# Antibody recognition of a stress-response A/B barrel domain-containing protein

The target was a stress-response A/B barrel domain-containing protein from Eubacteriales.

Target sequence: MIRHMIFWNLAEENADRVETERFLKETFAAMVGAVPGLRAAHIGFDQWLGTHGVGLSCDLDSMEALAAYQDYPPHVAFKRWAKVHLKDRCCVDLEVAE

Starting heavy (HC) and light (LC) variable domains, each numbered sequentially: VH: EVKLHQSGAELVNPGASVKISCKAPGYSVRVNLWEWVKQRPGHGLEWIGEIYPGLGLINYNEKFKDKATFTADTSSNTAYMQLSSLTSDDSAVYYCAKSGAGYWGQGTTVTVSS VL: DIELTQSPSSMYASLGERVTITCKASQDIGKVLNWFQQKPGKSPKTLIYHASLLEDGVPSRFSGSGSGQDYSLIISSLEFEDMGIYYCLQSRSSPYTFGGGTKLELK

Structure prediction before any mutation:
């Protein structure tokens, strides 16, 4: 299993945090049902001392599923949105035992 | 079973408009990417375009940009495609699909009388 | 626009035969290609996404392969329920485009 982890900051300091969090949680909850090989997706705001304000964790069946997820049209649409609304992206992909 | 529900068949005069609805019980219209597809006998499948309401994304196939208009209504949780200025070439089965896991509507037959 | 050329356009096959359907893209589409099955009077059903990944609930006799411009759908041992029309779709570049279809009929 691959754990895909991504972190960002909000692009604007005064962005509506409540609405943004609700939108992000709904968006990634919908992707679990839509993207084959995506087992779980959890997104949320940093609750304490993180260096980034927003974190996403996705569990994928394989590196092949991760590659498919990257090219998947709903995810591509999200990336276009993120380019405007999020910044400071960093990412790690971990191999995790079943 | 997950199933998208489309509005029923339409028989219309040339020059009229029709509006096809698409619902997916259990799925929010706002946070999904909706595809629209045309199928004519002997002509295969054509992609009309897509809408992702929550992201403010609408993409039309250039071929259909003056024919089709996509909207969505969060209060009724419904995606729509309107076809305008209908001609006999617009007689087809039209599908909505939720992008991804291969969920397609049952299709809506539009017949433009001659 | 990216053109997808399917081969063959139609074929007859016997139960238990290995069937191969090809889809050639006019340019590199990076495996961003899905395969669909459509039975008469029904809406399409996704079989394969991203060239080779099997959709949940699709029988393991279906497989996909390919990269760049050249892609294949394989049915390892044909069953009666596999009759219908098969389409490829690229979603690498807008507008998304379908192949012309391959009609699979029982011999």
């Amino acid at each position: 299993m691959i754990r895909h982890m991504i972190f960002w900051n909000l692009a604007e300091e005064n962005a509506d945090r409540v609405e943004t969090e609700r939108f992000l949680k709904e968006t990634f909850a919908a992707m679990v049902g839509a993207v084959p090989g995506l087992r779980a997706a959890h997104i949320g705001f940093d609750q304490w001392l993180g260096t980034h304000g927003v974190g996403l964790s996705c569990d994928l069946d394989s590196m092949e599923a991760l590659a498919a997820y990257q090219d998947y049209p709903p995810h591509v649409a999200f990336k276009r949105w993120a380019k405007v609304h999020l910044k400071d992206r960093c990412c790690v992909d971990l191999e995790v035992a079943e | 079973e997950v199933k998208l529900h489309q509005s029923g068949a339409e028989l219309v005069n040339p020059g009229a408009s029709v509006k096809i609805s698409c619902k997916a019980p259990g799925y929010s219209v706002r946070v999904n990417l909706w595809e629209w597809v045309k199928q004519r006998p002997g002509h295969g499948l054509e992609w009309i375009g897509e809408i992702y309401p929550g992201l403010g994304l609408i993409n039309y196939n250039e071929k259909f940009k003056d024919k089709a208009t996509f909207t969505a209504d969060t209060s009724s949780n419904t995606a729509y495609m309107q076809l305008s200025s209908l001609t006999s070439d617009d007689s087809a089965v039209y599908y909505c699909a939720k992008s991804g896991a291969g969920y397609w509507g049952q299709g809506t037959t539009v017949t433009v009388s001659s | 626009d990216i053109e997808l050329t399917q081969s063959p356009s139609s074929m007859y096959a016997s139960l238990g035969e290995r069937v191969t359907i090809t889809c050639k893209a006019s340019q590199d589409i990076g495996k961003v290609l899905n395969w669909f099955q459509q039975k008469p009077g029904k809406s399409p059903k996704t079989l394969i996404y991203h060239a080779s990944l099997l959709e949940d609930g699709v029988p393991s006799r279906f497989s996909g392969s390919g990269s760049g411009q050249d892609y294949s759908l394989i049915i390892s041992s044909l069953e009666f329920e596999d009759m219908g029309i098969y389409y490829c779709l690229q979603s690498r570049s807008s507008p998304y485009t379908f192949g012309g279809g391959t009609k699979l009929e029982l011999k």

All structures and binding changes were computed by modelling each variant's interface, not measured.

## 1. HC Val31Met and HC Lys98Tyr

HC Val31 (CDR-H1) packed against target Glu26 and Thr27, while HC Lys98 (CDR-H3) grazed target Ala30, Gly33 and Ala34. The mutant was predicted to perform far worse than the running best, the starting design. No reliable binding arrangement emerged, leaving the responsible mutation unidentified.

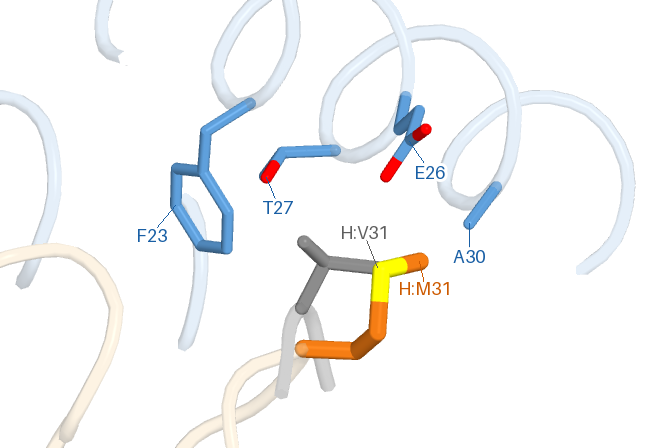
HC Val31Met near target Glu26 and Thr27, with the old side chain gray, the new one orange and target residues blue. Throughout, dashed lines are the polar contacts of just the one model drawn; some don't hold up in repeat predictions, and the text doesn't count them.

## 2. HC Gly54Glu and HC Gly100Lys

HC Gly54 (CDR-H2) brushed target Phe23, and HC Gly100 (CDR-H3) brushed target Ala34 and Tyr72. With both mutations applied, predicted binding was reduced. The lysine reached target Pro73, and the glutamate paired with target Arg22 but approached the like-charged Glu19. Repulsion or crowding may have contributed, since neighbouring contacts with target Glu26, Ala77 and Trp81 disappeared.

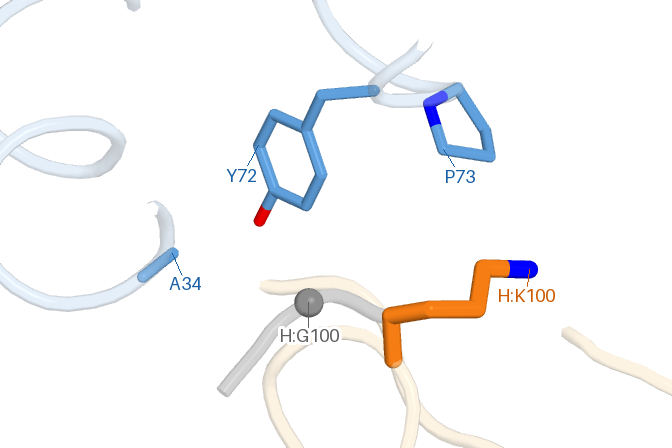
HC Gly100Lys with target Ala34, Tyr72 and Pro73.

## 3. HC Arg30Tyr, LC Gly30Asp and LC Tyr49Asn

HC Arg30 (CDR-H1) formed salt bridges with target Glu19 and Glu26 and lay against Phe23. LC Gly30 (CDR-L1) skimmed target Asp71, while framework LC Tyr49 hydrogen-bonded to target Pro36's backbone and packed on Pro36 and Ala68.

The modelled interface was about as stable as before, and the running best stood. The new tyrosine kept only target Phe23, the asparagine kept only Pro36, and the aspartate sat near the like-charged Asp71. The lost polar bonds were apparently dispensable here.

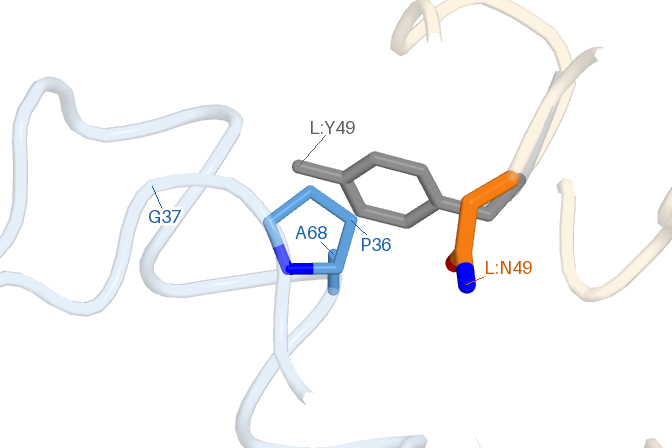
LC Tyr49Asn with target Pro36 and Ala68.

## 4. HC Leu55Val

HC Leu55 (CDR-H2) rested on target Phe23, Ala77 and Trp81. The mutation reinforced the predicted interaction, and this mutant became the running best. Valine kept the same partners, although LC Tyr49 lost its hydrogen bond to target Pro36. The contacts did not explain the gain, but a shorter, branched side chain may have fitted this hydrophobic patch more comfortably.

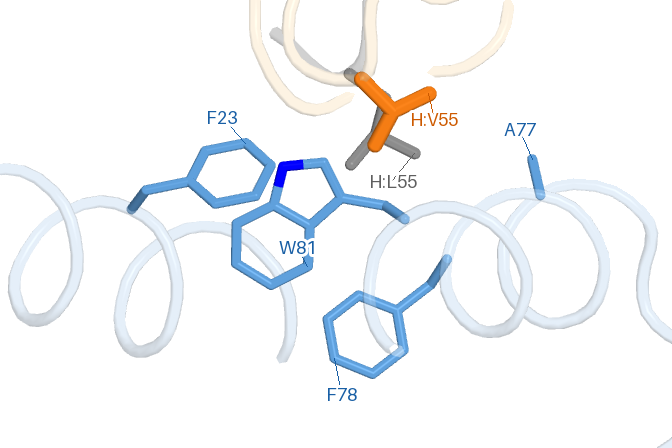
HC Leu55Val with target Phe23, Ala77 and Trp81.

## 5. HC Leu33Met, HC Gly54Ala and HC Ser99Thr

HC Leu33 (CDR-H1) covered target Pro73 and Pro74, HC Gly54 grazed target Phe23 and Trp81, and HC Ser99 (CDR-H3) touched target Pro74. The model suggested little effect on recognition, and the mutations were not kept.

Methionine held both prolines, alanine met target Phe23, and threonine added target Pro73 and a backbone hydrogen bond with Tyr72. CDR-H1 lost packing on target Phe23 and Thr27, perhaps offsetting these additions.

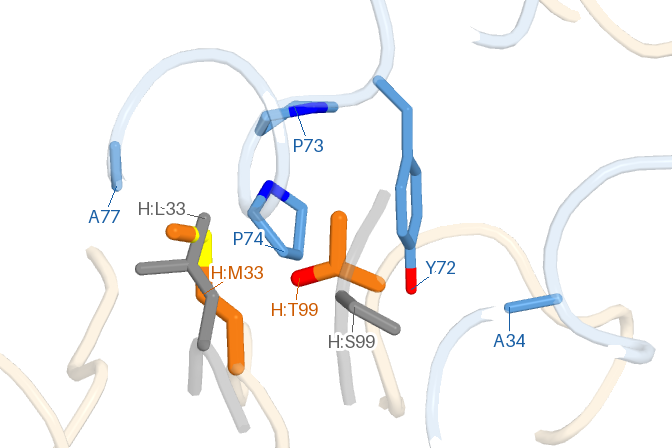
HC Ser99Thr and HC Leu33Met with target Tyr72, Pro73 and Pro74.

## 6. HC Arg30Met, HC Val31Lys and HC Asn32Val

In CDR-H1, HC Arg30 bridged target Glu19 and Glu26, HC Val31 packed on target Phe23, Glu26 and Thr27, and HC Asn32 skimmed target Ala30. The mutant fell far below the running best in predicted performance. The model found no dependable pose. As in mutant 1, a longer residue had replaced HC Val31, suggesting limited room there, though neither mutant isolated that change.

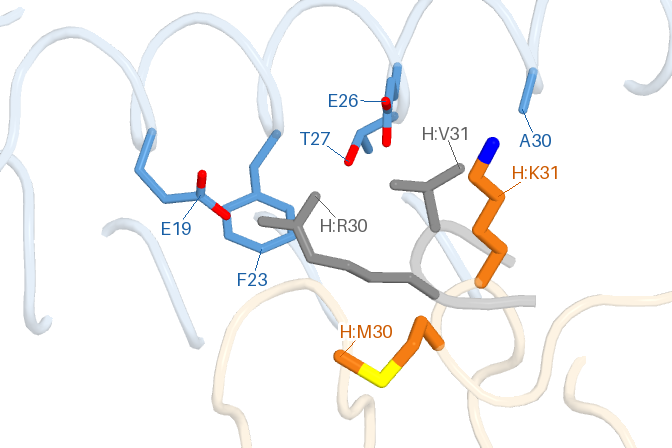
HC Val31Lys and HC Arg30Met with target Glu19, Phe23, Glu26 and Thr27.

## 7. LC Leu53Tyr

LC Leu53 (CDR-L2) lay against target Pro36. With tyrosine there, binding was expected to weaken. The ring added target Ala65, and LC Ser52 hydrogen-bonded to target Glu64, but HC Val55 left target Phe23 and LC Tyr49 left target Tyr72. The extra bulk may have shifted the whole antibody.

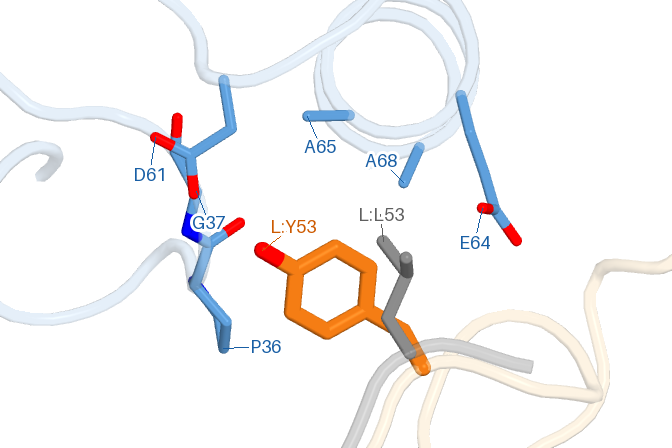
LC Leu53Tyr with target Pro36, Glu64 and Ala65.

## 8. HC Ser99Gly and LC Tyr49Ile

HC Ser99 touched target Pro74, while LC Tyr49 packed on target Pro36, Ala68 and Tyr72 and hydrogen-bonded to Ala68's backbone. Predicted interface stability was essentially unchanged, so the running best remained. Glycine only skimmed the target, isoleucine kept just Pro36, and HC Arg30 and HC Val55 slipped off target Phe23. Neither original side chain appeared essential.

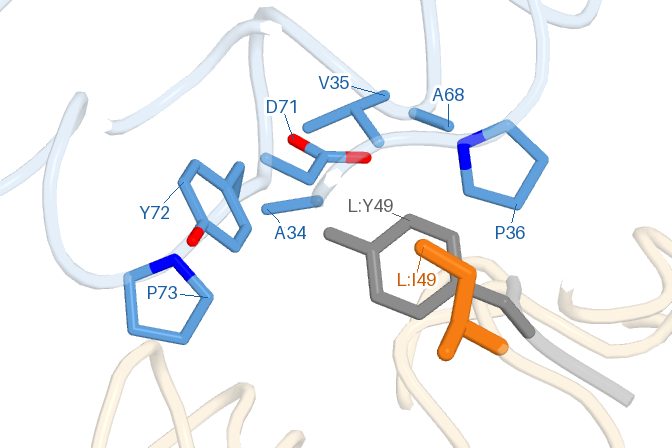
LC Tyr49Ile with target Pro36, Ala68 and Tyr72.

## 9. HC Arg30Lys and HC Gly100Pro

HC Arg30 engaged target Glu19, Phe23 and Glu26, whereas HC Gly100 had no lasting contact. The mutations left the computed interaction largely undisturbed and were not adopted. Lysine only grazed arginine's partners, while proline packed on target Pro73. Either the effects cancelled or, as mutant 3 suggested, the salt bridges contributed little.

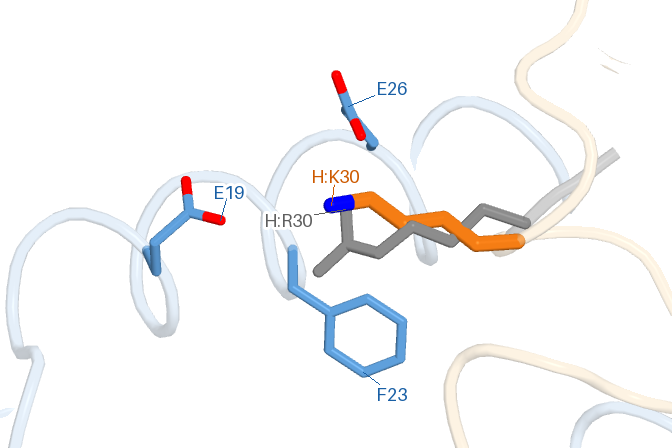
HC Arg30Lys with target Glu19, Phe23 and Glu26.

## 10. HC Leu33Phe and HC Gly54Tyr

HC Leu33 sat on target Pro73 and Pro74, and HC Gly54 lightly touched target Phe23 and Trp81. The model suggested that the pair greatly hindered recognition.

Phenylalanine added target Ala77, and tyrosine met target Phe23 and hydrogen-bonded to Glu19. Further hydrogen bonds formed elsewhere, but HC Arg30 lost target Phe23, HC Val55 lost Trp81 and LC Tyr49 lost Tyr72. One or both rings probably displaced better-fitting contacts.

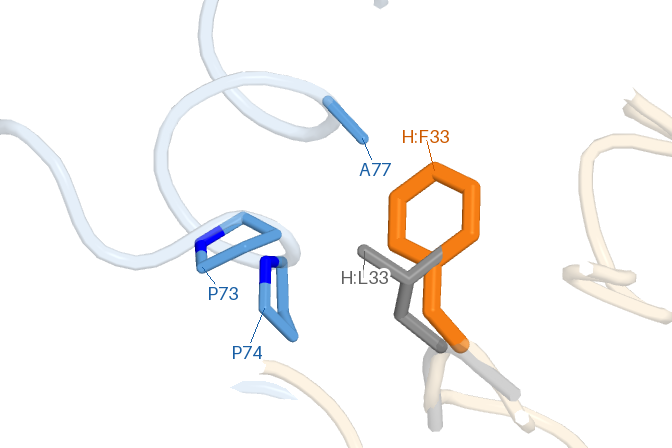
HC Leu33Phe with target Pro73, Pro74 and Ala77.

## 11. HC Tyr52Met, LC Tyr49Ile and LC Glu55Leu

HC Tyr52 (CDR-H2) packed on target Pro74 and Ala77, LC Tyr49 spanned target Pro36, Ala68 and Tyr72, and LC Glu55 (CDR-L2) brushed target Pro36. The mutant was predicted to outperform the running best and replaced it.

Methionine kept target Pro74, isoleucine and leucine both packed on target Pro36, and LC Ser52 gained a hydrogen bond to target Glu64. Exchanging a charge for hydrocarbon beside the nonpolar proline plausibly helped, although no mutation was tested alone.

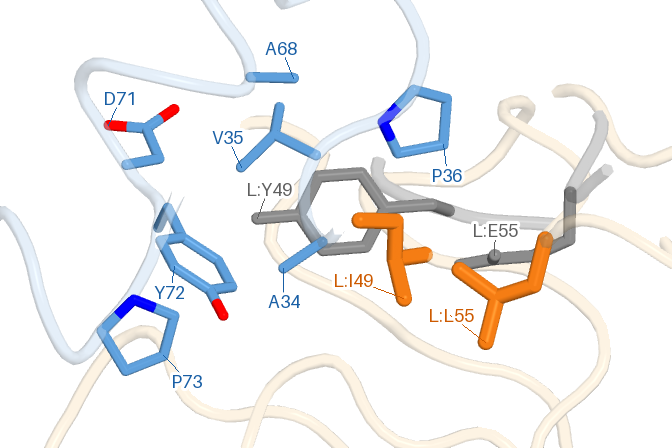
LC Tyr49Ile and LC Glu55Leu with target Pro36, Ala68 and Tyr72.

## 12. HC Met52Leu and HC Leu57Glu

In CDR-H2, HC Met52 touched target Pro74, and HC Leu57 skimmed target Ala77 and Arg80. With both replaced, predicted binding dropped sharply. Glutamate formed a salt bridge with target Arg80, but the new leucine made only glancing contact and HC Val55 lost target Ala77. The charge pair apparently could not compensate for looser hydrophobic packing.

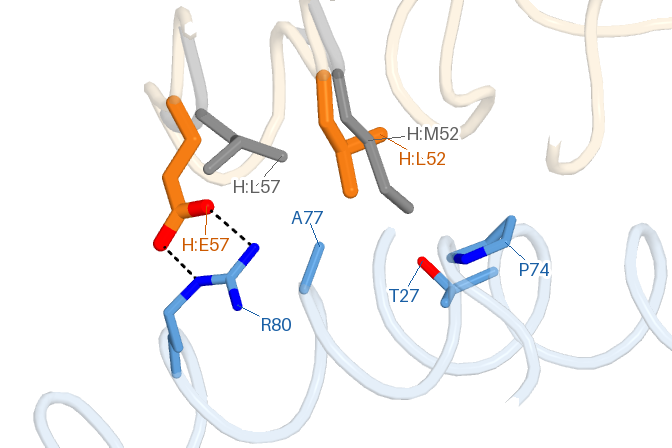
HC Met52Leu and HC Leu57Glu with target Pro74, Ala77 and Arg80.

## 13. HC Ser99Gly and HC Gly102Gln

In CDR-H3, HC Ser99 now made a backbone hydrogen bond with target Tyr72 and packed on Tyr72 and Pro74, while HC Gly102 had no consistent partner. The modelled interface became more stable, making this mutant the running best.

Glutamine hydrogen-bonded to target Tyr72 and the backbone of Ala34, while the new glycine made little contact and HC Met52 left target Pro74. The amide's bonds plausibly supplied the gain, perhaps with glycine making room, but the contributions were not separated.

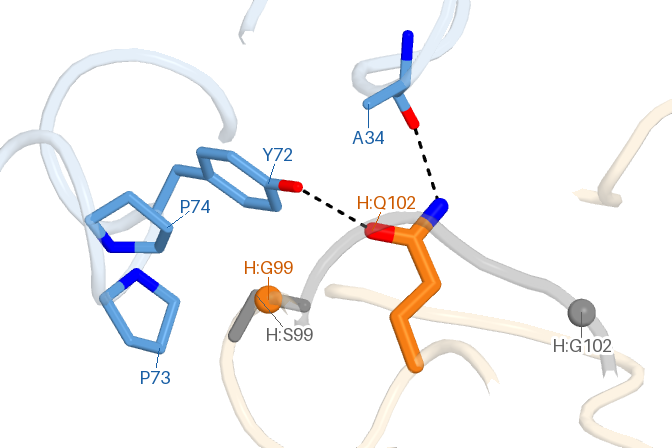
HC Ser99Gly and HC Gly102Gln with target Ala34, Tyr72 and Pro74.

## 14. LC Lys31Phe and LC Ser52Pro

LC Lys31 (CDR-L1) grazed target Glu64, to which LC Ser52 (CDR-L2) hydrogen-bonded. The mutations severely undermined the predicted interaction. Phenylalanine found no stable partner, and proline, lacking a hydrogen-bond donor, only brushed target Glu64. The lost bond, the lost positive charge or a distorted loop could each have contributed.

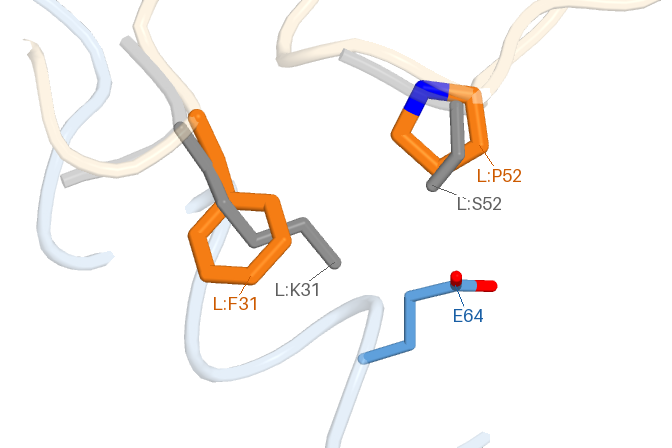
LC Ser52Pro and LC Lys31Phe with target Glu64.

## 15. HC Arg30Lys, LC Gly30Asp and LC Leu55Arg

HC Arg30 paired with target Glu19 and packed on Phe23, LC Gly30 skimmed target Asp71, and LC Leu55 rested on target Pro36. The model suggested that these mutations hindered recognition.

Lysine lost the salt bridge, aspartate approached target Asp71, arginine hardly reached target Pro36, and HC Gln102 lost its bond to target Tyr72. The first two mutations had been tolerated in earlier combinations, which tentatively implicated the charge beside Pro36.

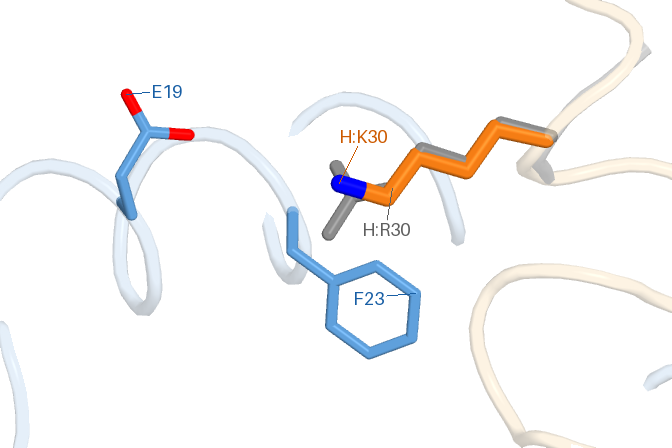
HC Arg30Lys with target Glu19 and Phe23.

## 16. HC Arg30His, HC Gly100Ser and LC Gly30Ile

HC Arg30 contacted target Glu19 and Phe23, HC Gly100 brushed target Pro73 and Pro74, and LC Gly30 brushed target Asp71. The mutant was predicted to perform far worse than the running best.

Histidine lost the salt bridge and most packing, serine met target Pro73, and isoleucine stayed peripheral. Similar contact changes had been tolerated in mutant 9, so they did not explain the size of the decline.

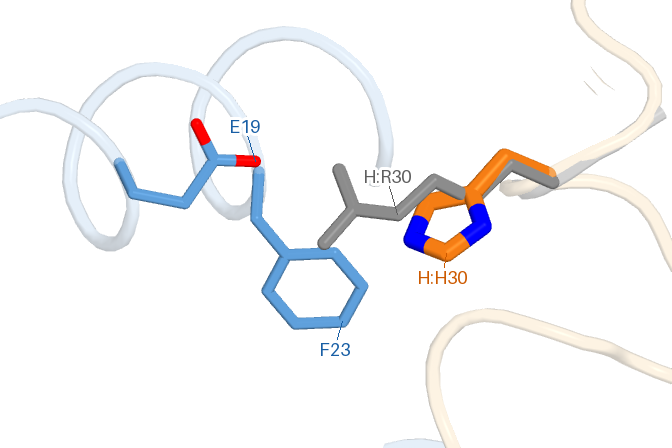
HC Arg30His with target Glu19 and Phe23.

## 17. HC Leu33Thr

HC Leu33 packed on target Pro73 and Pro74. With threonine there, expected binding was greatly reduced. No credible pose remained. Threonine was probably too short and polar to cover the proline rings, which methionine had managed in mutant 5.

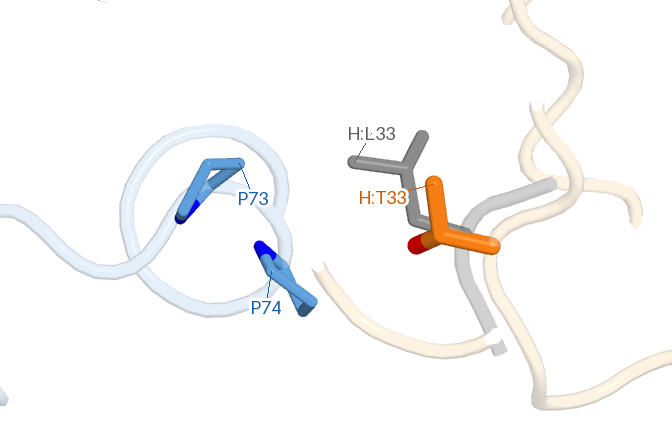
HC Leu33Thr, overlaid on the earlier design's pose, with target Pro73 and Pro74.

## What the predictions favor

Mutant 13 was the best overall, with a confidently modelled interface and far better predicted binding than the start. It carried HC Tyr52Met, HC Leu55Val, HC Ser99Gly, HC Gly102Gln, LC Tyr49Ile and LC Glu55Leu.

Final sequences: VH: EVKLHQSGAELVNPGASVKISCKAPGYSVRVNLWEWVKQRPGHGLEWIGEIMPGVGLINYNEKFKDKATFTADTSSNTAYMQLSSLTSDDSAVYYCAKGGAQYWGQGTTVTVSS VL: DIELTQSPSSMYASLGERVTITCKASQDIGKVLNWFQQKPGKSPKTLIIHASLLLDGVPSRFSGSGSGQDYSLIISSLEFEDMGIYYCLQSRSSPYTFGGGTKLELK

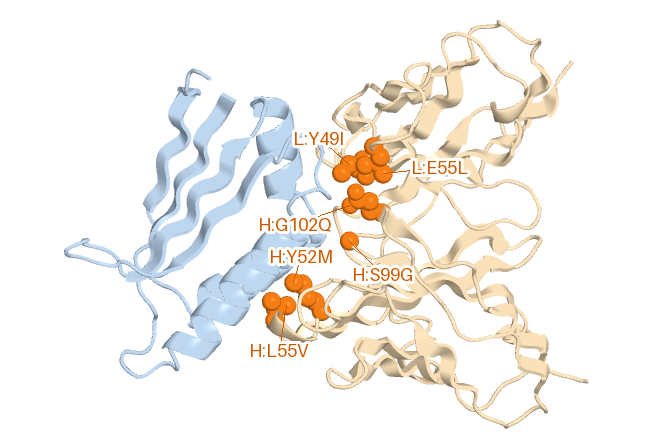
The final complex, with the target pale blue, the binder pale orange and side chains differing from the start as orange spheres.

The predictions favored moderately sized aliphatic side chains: HC Leu33 over target Pro73 and Pro74, HC Val55 against target Phe23, Ala77 and Trp81, and LC Ile49, Leu53 and Leu55 around target Pro36. HC Val31 fitted against the helix bearing target Glu26 and Thr27. Single mutations supported only HC Leu33, HC Val55 and LC Leu53 directly.

Favored polar contacts joined HC Gln102 to target Ala34 and Tyr72, and LC Ser52 to target Glu64. LC His50 and LC Arg92, never varied, complemented target Asp71. HC Arg30 paired with target Glu19 but had been replaceable in earlier backgrounds.

The predictions argued against a short polar residue at HC 33 and an aromatic ring at LC 53. More tentatively, they disfavored long side chains at HC 31, bulk at HC 54, proline at LC 52, charge at LC 55, and new salt bridges gained at the expense of hydrophobic packing.